# Binding the strand and helix surface of a luciferase-like monooxygenase

An exposed protein strand offers backbone groups that are content to hydrogen-bond with water, and the helices beside it mix oily side chains with charged ones. A binder has to displace that water and offer something in return. Here a 92-residue minibinder faces such a site on the luciferase-like monooxygenase of Neorhizobium sp. S3-V5DH. All structures and outcomes below come from computational prediction, with nothing measured at the bench.

Target sequence (possibly a single domain): MLLGAALTKQTAAWIGEWADGMVTVRKPMNEMKQMLEAFRTSGGAKKPLALQVQVSWAPTIDEARMAAWHEWRNAAVKPDLLAELKTPAEFDAASREVTLEEIDNFIPLITRGTELFDLVEECAACGFEEVYIHNVSRDQHGFMRFVAEQMFRPELRNG

Starting binder: MRLRRVRSLEAAPAEEGEEVYYLEVRGRRGRRAVIEVSLGGRRKVVVETPERLSEESLRELAELFDELAEEYLERVRREGRRARVNIVYEID

Computed backbone of the complex, before any changes:
């Protein structure tokens, strides 16, 4: 199985012609839907989709938002699955200015389990069978603890 | 140092339409933590640290994951549901 990696609608259309599936990085939903349509109409309609999602987790929404915005401006967001796609165009697209108010369109803010589960279901509703989640905030230990607690305590999955 | 632990517990057989959770907890070379959840069929969610954790932090997470997984599997068994939890971590 050969998954094509795409960061643009144009690349997604090309990958749909030859790849066994597509992996990409989460973008604002309108851009994401355009990429998926391009992949599906070019030959990828029934092929598997994988998504890398970067989230910002913190105990409060203000902390999560500030962490996400800070990491975005510093270009610290580097998906492991797409590290091989380090072209100048990809770096230019990633450096686009994003305001504090817009940041959650690019990096979902997570403070509660329901937000995490809603994100996973949103990705599934788009057709992504595999979802890879990384936290951009500083407290990776706290994030992993939070995730484990939310996943192993089903009564907290009310969404 | 390499720590490997695999823990598999089977609850009662799943009923038709019931999701079966396959939960894996992993440590890797470089002291990463990983939670992978298979949601039936080809659906999979993977949560992992993008960078290395300290050895102490990884040990604390591994102990927490063990405790939470045991509590979860006991509840699943009492409810007559099916689940499997594989806890694998490797520190080397």
């Amino acid at each position: 199985m050969l998954l094509g990696a795409a960061l643009t609608k144009q690349t997604a259309a090309w990958i749909g012609e030859w790849a066994d599936g597509m992996v990409t990085v989460r973008k604002p939903m309108n851009e994401m839907k355009q990429m998926l349509e391009a992949f599906r109409t070019s030959g990828g309609a029934k092929k598997p989709l994988a998504l890398q999602v970067q989230v910002s987790w913190a105990p409060t929404i203000d902390e999560a938002r500030m962490a996400a915005w800070h990491e975005w401006r510093n270009a610290a967001v580097k998906p492991d699955l797409l590290a091989e796609l380090k072209t100048p165009a990809e770096f230019d697209a990633a450096s686009r200015e994003v305001t504090l108010e817009e940041i959650d369109n690019f990096i979902p803010l997570i403070t509660r389990g329901t937000e995490l589960f809603d994100l996973v279901e949103e990705c599934a509703a788009c057709g992504f069978e595999e979802v890879y989640i990384h936290n951009v905030s500083r407290d990776q230990h706290g994030f992993m603890r939070f995730v484990a607690e939310q996943m192993f305590r089903p009564e907290l999955r009310n969404g | 140092m390499r720590l490997r632990r695999v823990r598999s517990l089977e609850a009662a057989p799943a009923e038709e339409g019931e999701e079966v959770y396959y939960l894996e907890v992993r440590g890797r070379r470089g002291r990463r933590a990983v939670i992978e959840v298979s949601l039936g069929g080809r659906r999979k969610v993977v949560v992992e640290t993008p960078e290395r954790l300290s050895e102490e932090s990884l040990r604390e997470l591994a102990e927490l994951f063990d405790e939470l997984a045991e509590e979860y599997l006991e509840r699943v068994r009492r409810e007559g549901r099916r689940a499997r939890v594989n806890i694998v971590y490797e520190i080397d």

Each candidate makes one or more replacements in the working design, the best so far, and is compared with it. Residues numbered above 92 always belong to the target, and all others named here to the binder.

## Helix 1 and strand 4

What does L61E do in the binder's helix 1?

Result: Predicted binding is far weaker. L61 lies against the target's H141, M144 and R145, but with glutamate there the model cannot place the binder confidently. Burying a charge where leucine was is the likely cost, even with an arginine nearby.

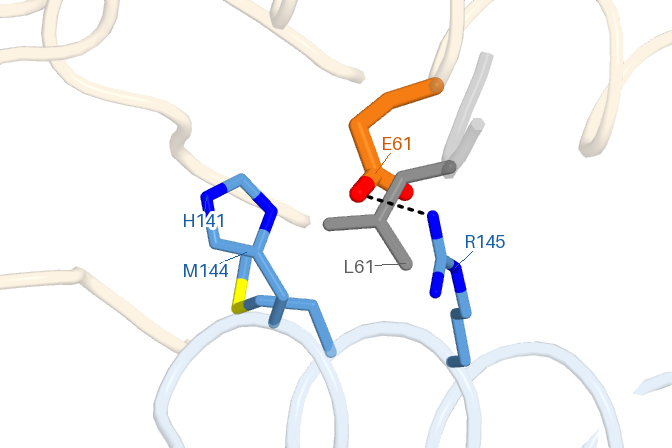
L61E beside the target's H141, M144 and R145, with the old side chain gray, the new one orange and target residues blue. Here and below, any dashes link polar atoms that lie close in one sampled model; the text counts only contacts that most of the models share.

How does R43L, on strand 4, compare?

Result: Predicted binding strengthens, and R43L enters the working design. The arginine's salt bridge to the target's E121 gives way to leucine packing on A124 and E129. Nearby, K44 gains a salt bridge to E130 while R42 loses one to E129. Nonpolar cover seems worth more here than an exposed ion pair.

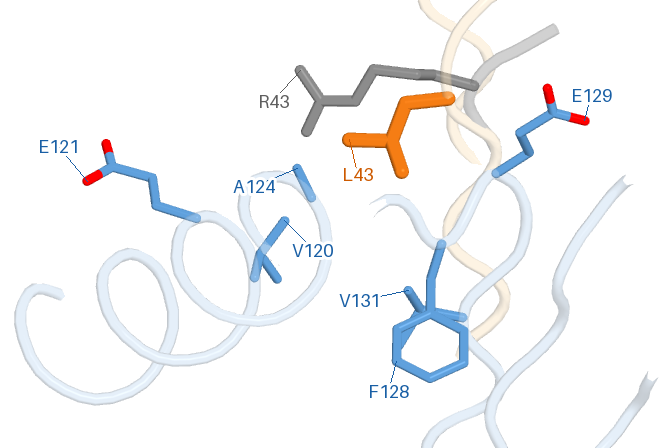
R43L with the target's V120, E121, A124, F128, E129 and V131.

## Helix 1 along the target's helical surface

What happens with Y72S, farther along helix 1?

Result: The candidate is predicted to bind more weakly. Tyrosine rests on the target's F152, which serine scarcely reaches. R75 picks up P154, but Y21 and I35 lose M151, and L68 loses E149. The large ring probably helps seat this whole corner.

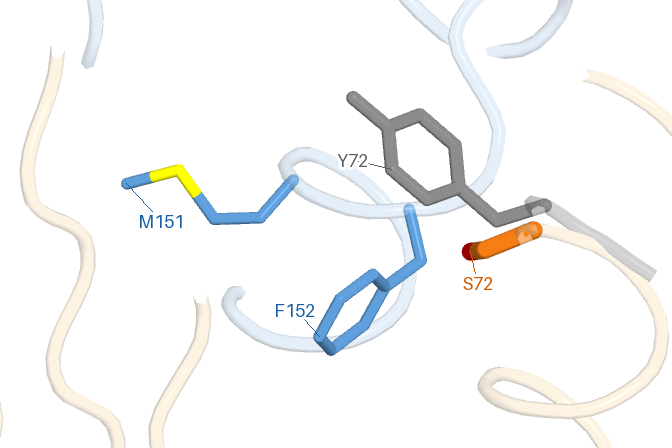
Y72S with the target's M151 and F152.

How does the design respond to L68D, a turn earlier in that helix?

Result: Predicted binding falls sharply. Leucine spans the target's A148, E149, F152 and R153. Aspartate keeps F152 and forms a salt bridge with R153, but gives up A148 and E149. The ion pair apparently cannot repay the loss of nonpolar packing.

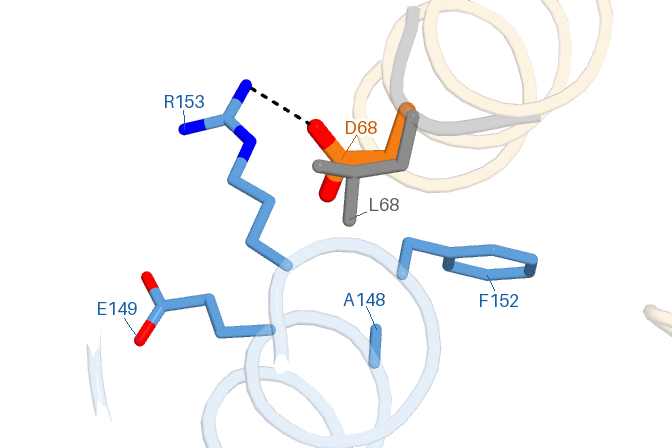
L68D with the target's A148, E149, F152 and R153.

What follows from L61D and L68M together in helix 1?

Result: This pair gives much weaker predicted binding. D61 keeps the target's H141 and forms a salt bridge with R145, but leaves M144. M68 retains all of leucine's partners except R153. Given L61E, the aspartate is the likelier culprit, though methionine's own effect is unknown.

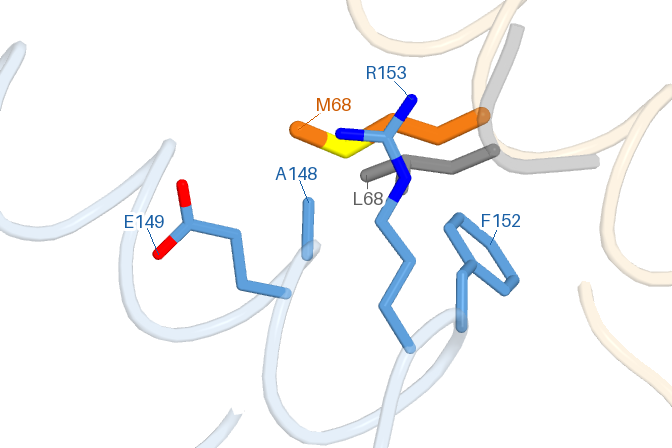
L68M with the target's A148, E149, F152 and R153.

And what if L61D is paired with E51R, in the loop after strand 4?

Result: Again the prediction is for far weaker binding. R51 loses the glutamate's contact with the target's Q140. D61 touches and hydrogen-bonds to H141 but abandons M144 and R145. Neither replacement is isolated, yet the pattern suggests that polar bonds are poor substitutes for leucine at position 61.

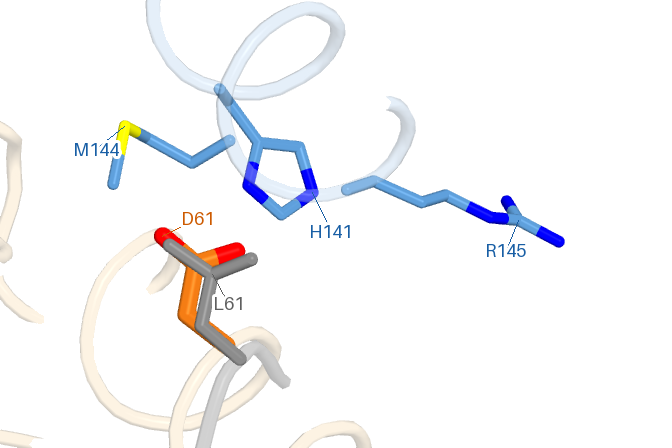
L61D with the target's H141, M144 and R145.

## The binder's sheet and its neighbours

What is the effect of I35L on strand 3 with K44Y on strand 4?

Result: Predicted binding weakens. L35 still meets the target's V147, A148 and M151, but misses M144. Y44 preserves the backbone hydrogen bonds to E129 and V131, which join the two proteins' strands, yet cannot keep lysine's salt bridge to E130. Either the altered branching or the missing charge could be responsible.

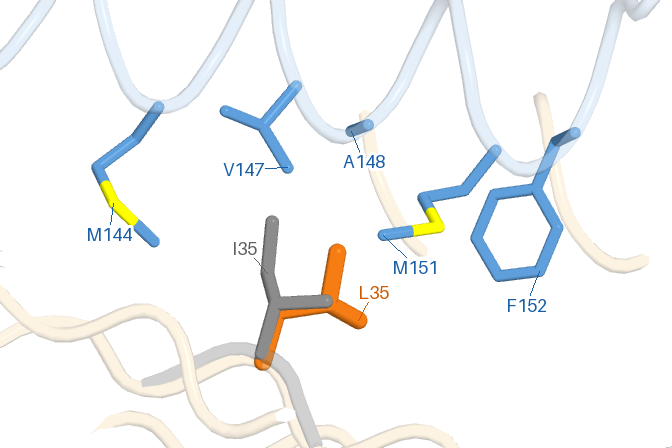
I35L with the target's M144, V147, A148, M151 and F152.

Where does L68Q, in helix 1, leave the design?

Result: It leaves predicted binding weaker. Of leucine's target partners, glutamine retains only F152, and the binder's E71 loses its salt bridge to R153. The drop is smaller than with aspartate, consistent with a nonpolar site that tolerates a neutral amide better than a charge.

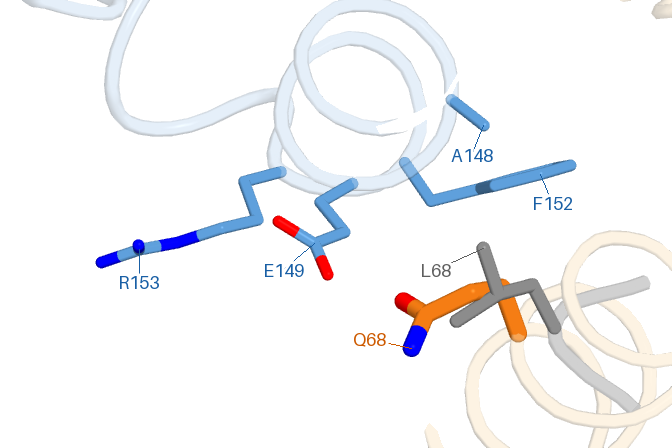
L68Q with the target's A148, E149, F152 and R153.

What comes of V34R on strand 3 and P50S just after strand 4?

Result: Stronger binding is predicted, so both join the working design. Position 34 only grazes the target's M144, before and after. Where proline simply leaned on Q140, serine hydrogen-bonds to it through both backbone and side chain, and also to the backbone of N135. Proline has neither a backbone NH nor a hydroxyl, making serine the plausible source of the gain, although it is not tested alone.

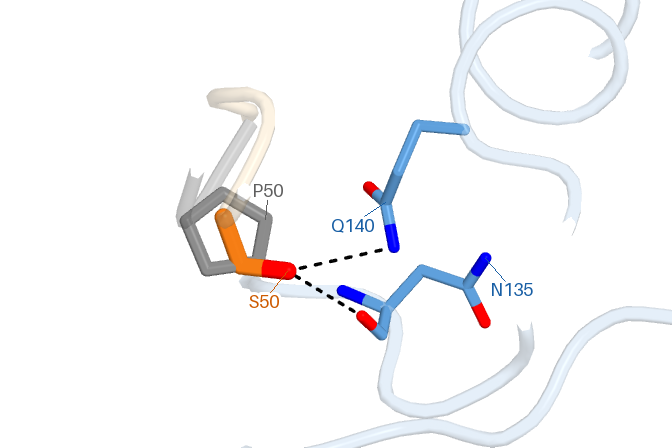
P50S with the target's N135 and Q140.

How do L43F on strand 4 and R75A in helix 1 fare together?

Result: Predicted binding is essentially unchanged, and neither is kept. Phenylalanine spreads over the target's V120, A124, F128, E129 and V131, while alanine forfeits the arginine's hydrogen bond to the F152 backbone. A gain and a loss may cancel, or both may matter little.

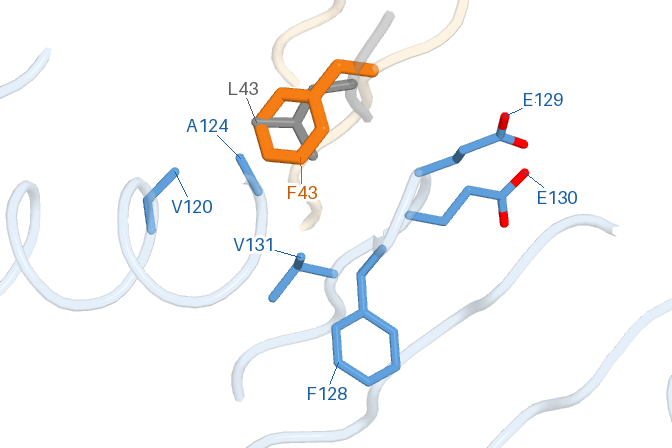
L43F with the target's V120, A124, F128, E129, E130 and V131.

What does I87Y, on strand 5, bring?

Result: The model predicts stronger binding, and the working design takes up I87Y. Neither side chain makes steady contact with the target. Elsewhere, E48 gains a hydrogen bond to H134 and A69 meets F152, while Y21 loses M151. An effect through the binder's own fold is possible, but the contacts do not establish the cause.

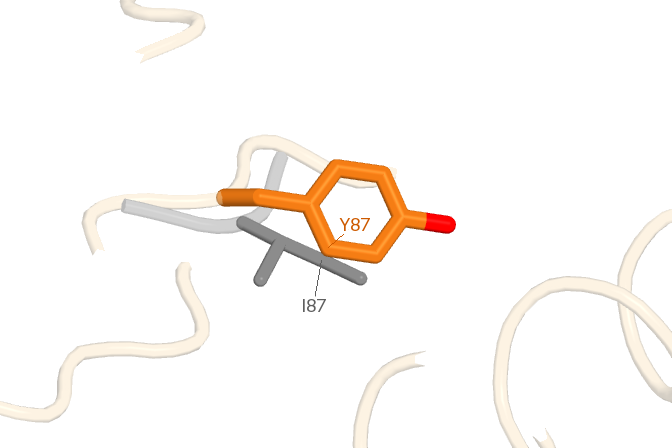
I87Y, with no target residue close enough to be drawn.

How does L23M on strand 2 combine with R75L in helix 1?

Result: Together they weaken predicted binding. Methionine stays on the target's F152, as leucine did. L75 touches P154 in place of arginine's hydrogen bond to the F152 backbone, and A69 loses F152. Since the candidate with R75A also lacks that bond and holds level, its loss is an uncertain explanation.

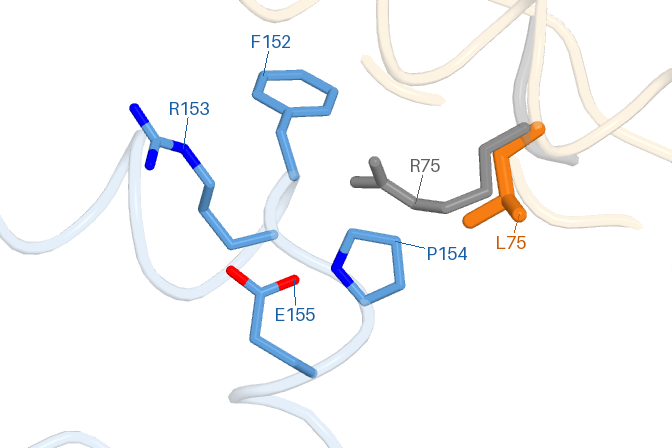
R75L with the target's F152, R153, P154 and E155.

What happens when E48G on strand 4 accompanies L61P in helix 1?

Result: Predicted binding is much weaker. Glycine keeps the backbone pairing with the target's I133 but has no side chain to bond with H134. Proline touches H141 and M144 while losing R145. Glycine tends to loosen strands and proline to disrupt helices, so either could disturb the fold.

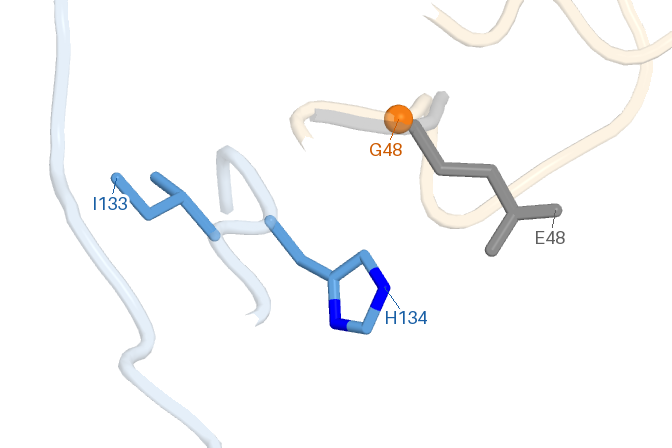
E48G with the target's I133 and H134.

## The loop after strand 4 and the surrounding surface

What does T49Y do at the start of this loop?

Result: Weaker binding is predicted. Threonine sits against the target's M144, whereas tyrosine merely brushes Q140. Despite some new contacts elsewhere, E48 loses its hydrogen bond to H134, the S50 backbone its bond to Q140, and K44 its salt bridge to E130. The ring may be too bulky for this position.

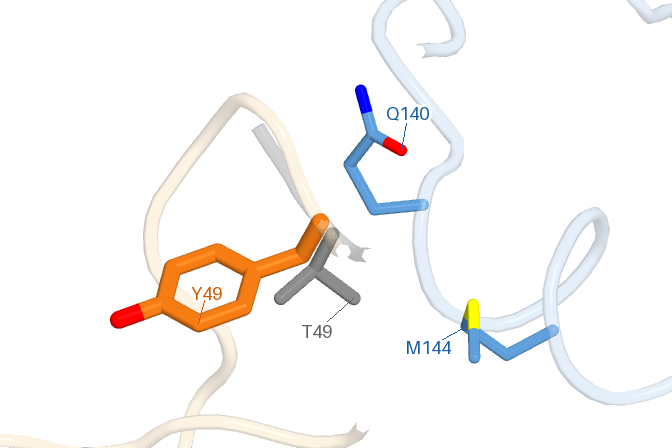
T49Y with the target's Q140 and M144.

How do L61W and Y72R, both in helix 1, compare with the working design?

Result: They are predicted to bind far more weakly. Tryptophan keeps the target's H141 and M144 but not R145, and S50 loses hydrogen bonds to N135 and Q140. R72 reaches both F152 and P154. Position 61 may require leucine's size as well as its nonpolar character, though losing the ring at 72 could contribute.

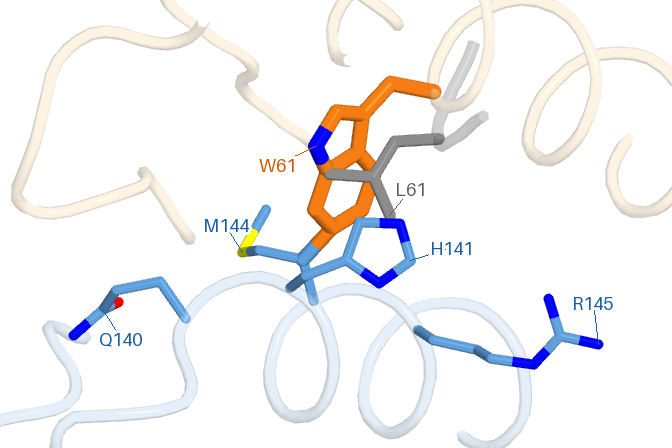
L61W with the target's Q140, H141, M144 and R145.

What about A12F, in an early loop, with R34F on strand 3?

Result: Predicted binding declines. Position 12 has no lasting target contact with either residue, and position 34 still only skims M144. Y21 gains M151 while A69 loses F152. These small shifts do not clearly explain the outcome.

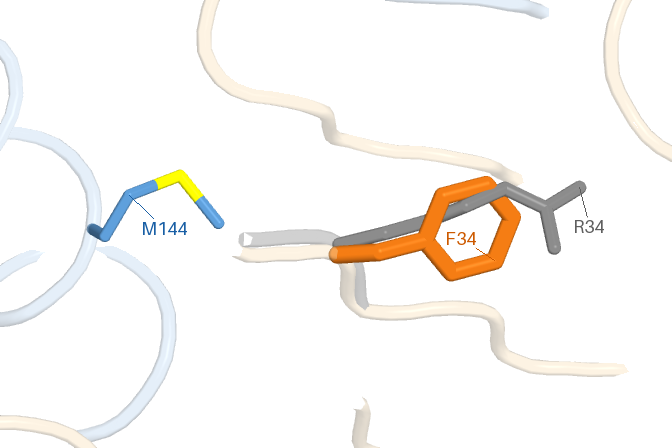
R34F with the target's M144.

What is the effect of E51N in the loop with Y72G in helix 1?

Result: The pair makes predicted binding weaker. Asparagine largely loses the glutamate's contact with the target's Q140. Glycine hardly meets F152, and L68 slips off F152 and R153. This echoes Y72S and supports a role for the ring, although E51N may share the cost.

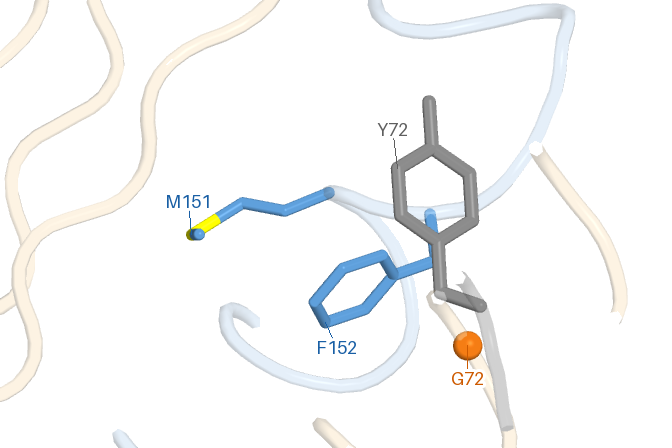
Y72G with the target's M151 and F152.

How does L53S, in the loop leading to helix 1, fare?

Result: Predicted binding drops steeply. Leucine packs against the target's Q140, while serine has no steady target partner, and E48 loses its hydrogen bond to H134. The drop is large for so modest a contact, suggesting that leucine also braces the loop.

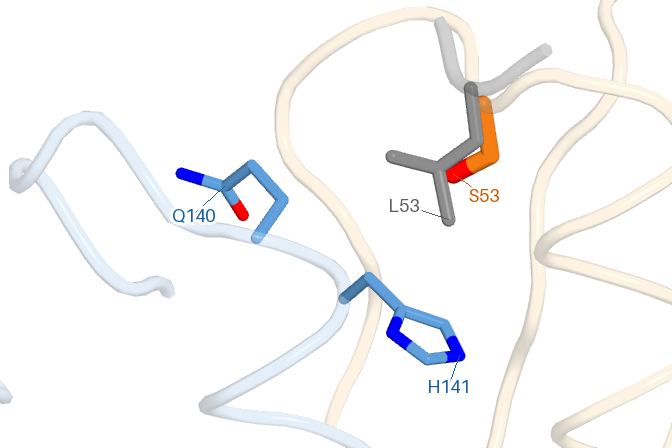
L53S with the target's Q140 and H141.

## The whole interface

The best design overall carries V34R, R43L, P50S and I87Y. Its interface is modelled with confidence, and its predicted binding is far stronger than that of the starting binder.

Final binder: MRLRRVRSLEAAPAEEGEEVYYLEVRGRRGRRARIEVSLGGRLKVVVETSERLSEESLRELAELFDELAEEYLERVRREGRRARVNYVYEID

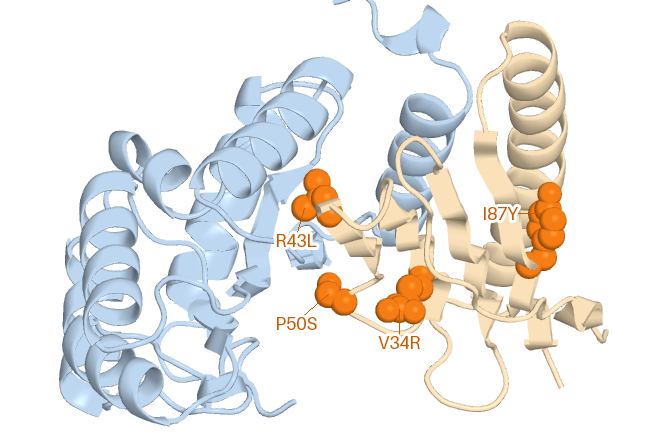
The final complex, with the target pale blue, the binder pale orange and side chains that differ from the start shown as orange spheres.

The predictions favor a binder that pairs a strand with the target's E129, V131 and I133, here through the backbones of K44, V46 and E48, and covers the adjacent helical surface with nonpolar side chains. I35 and V47 lie over M144 and V147. Leucine is preferred at 61, against H141, M144 and R145, and at 68, against A148 and F152. A large ring suits position 72, beside F152.

At the margins, the predictions favor a nonpolar residue at 43 near the target's A124, a compact threonine at 49, and leucine at 53. Serine at 50, bonding to N135 and Q140, probably helps, though it arrives together with R34. Tyrosine is favored at 87 for reasons that remain unclear.

The predictions argue against acidic residues at 61 or 68, even when they can form a salt bridge, and against glutamine at 68, small residues at 72, tyrosine at 49 and serine at 53. Proline and tryptophan at 61 also look unfavorable, though each is seen only alongside another replacement.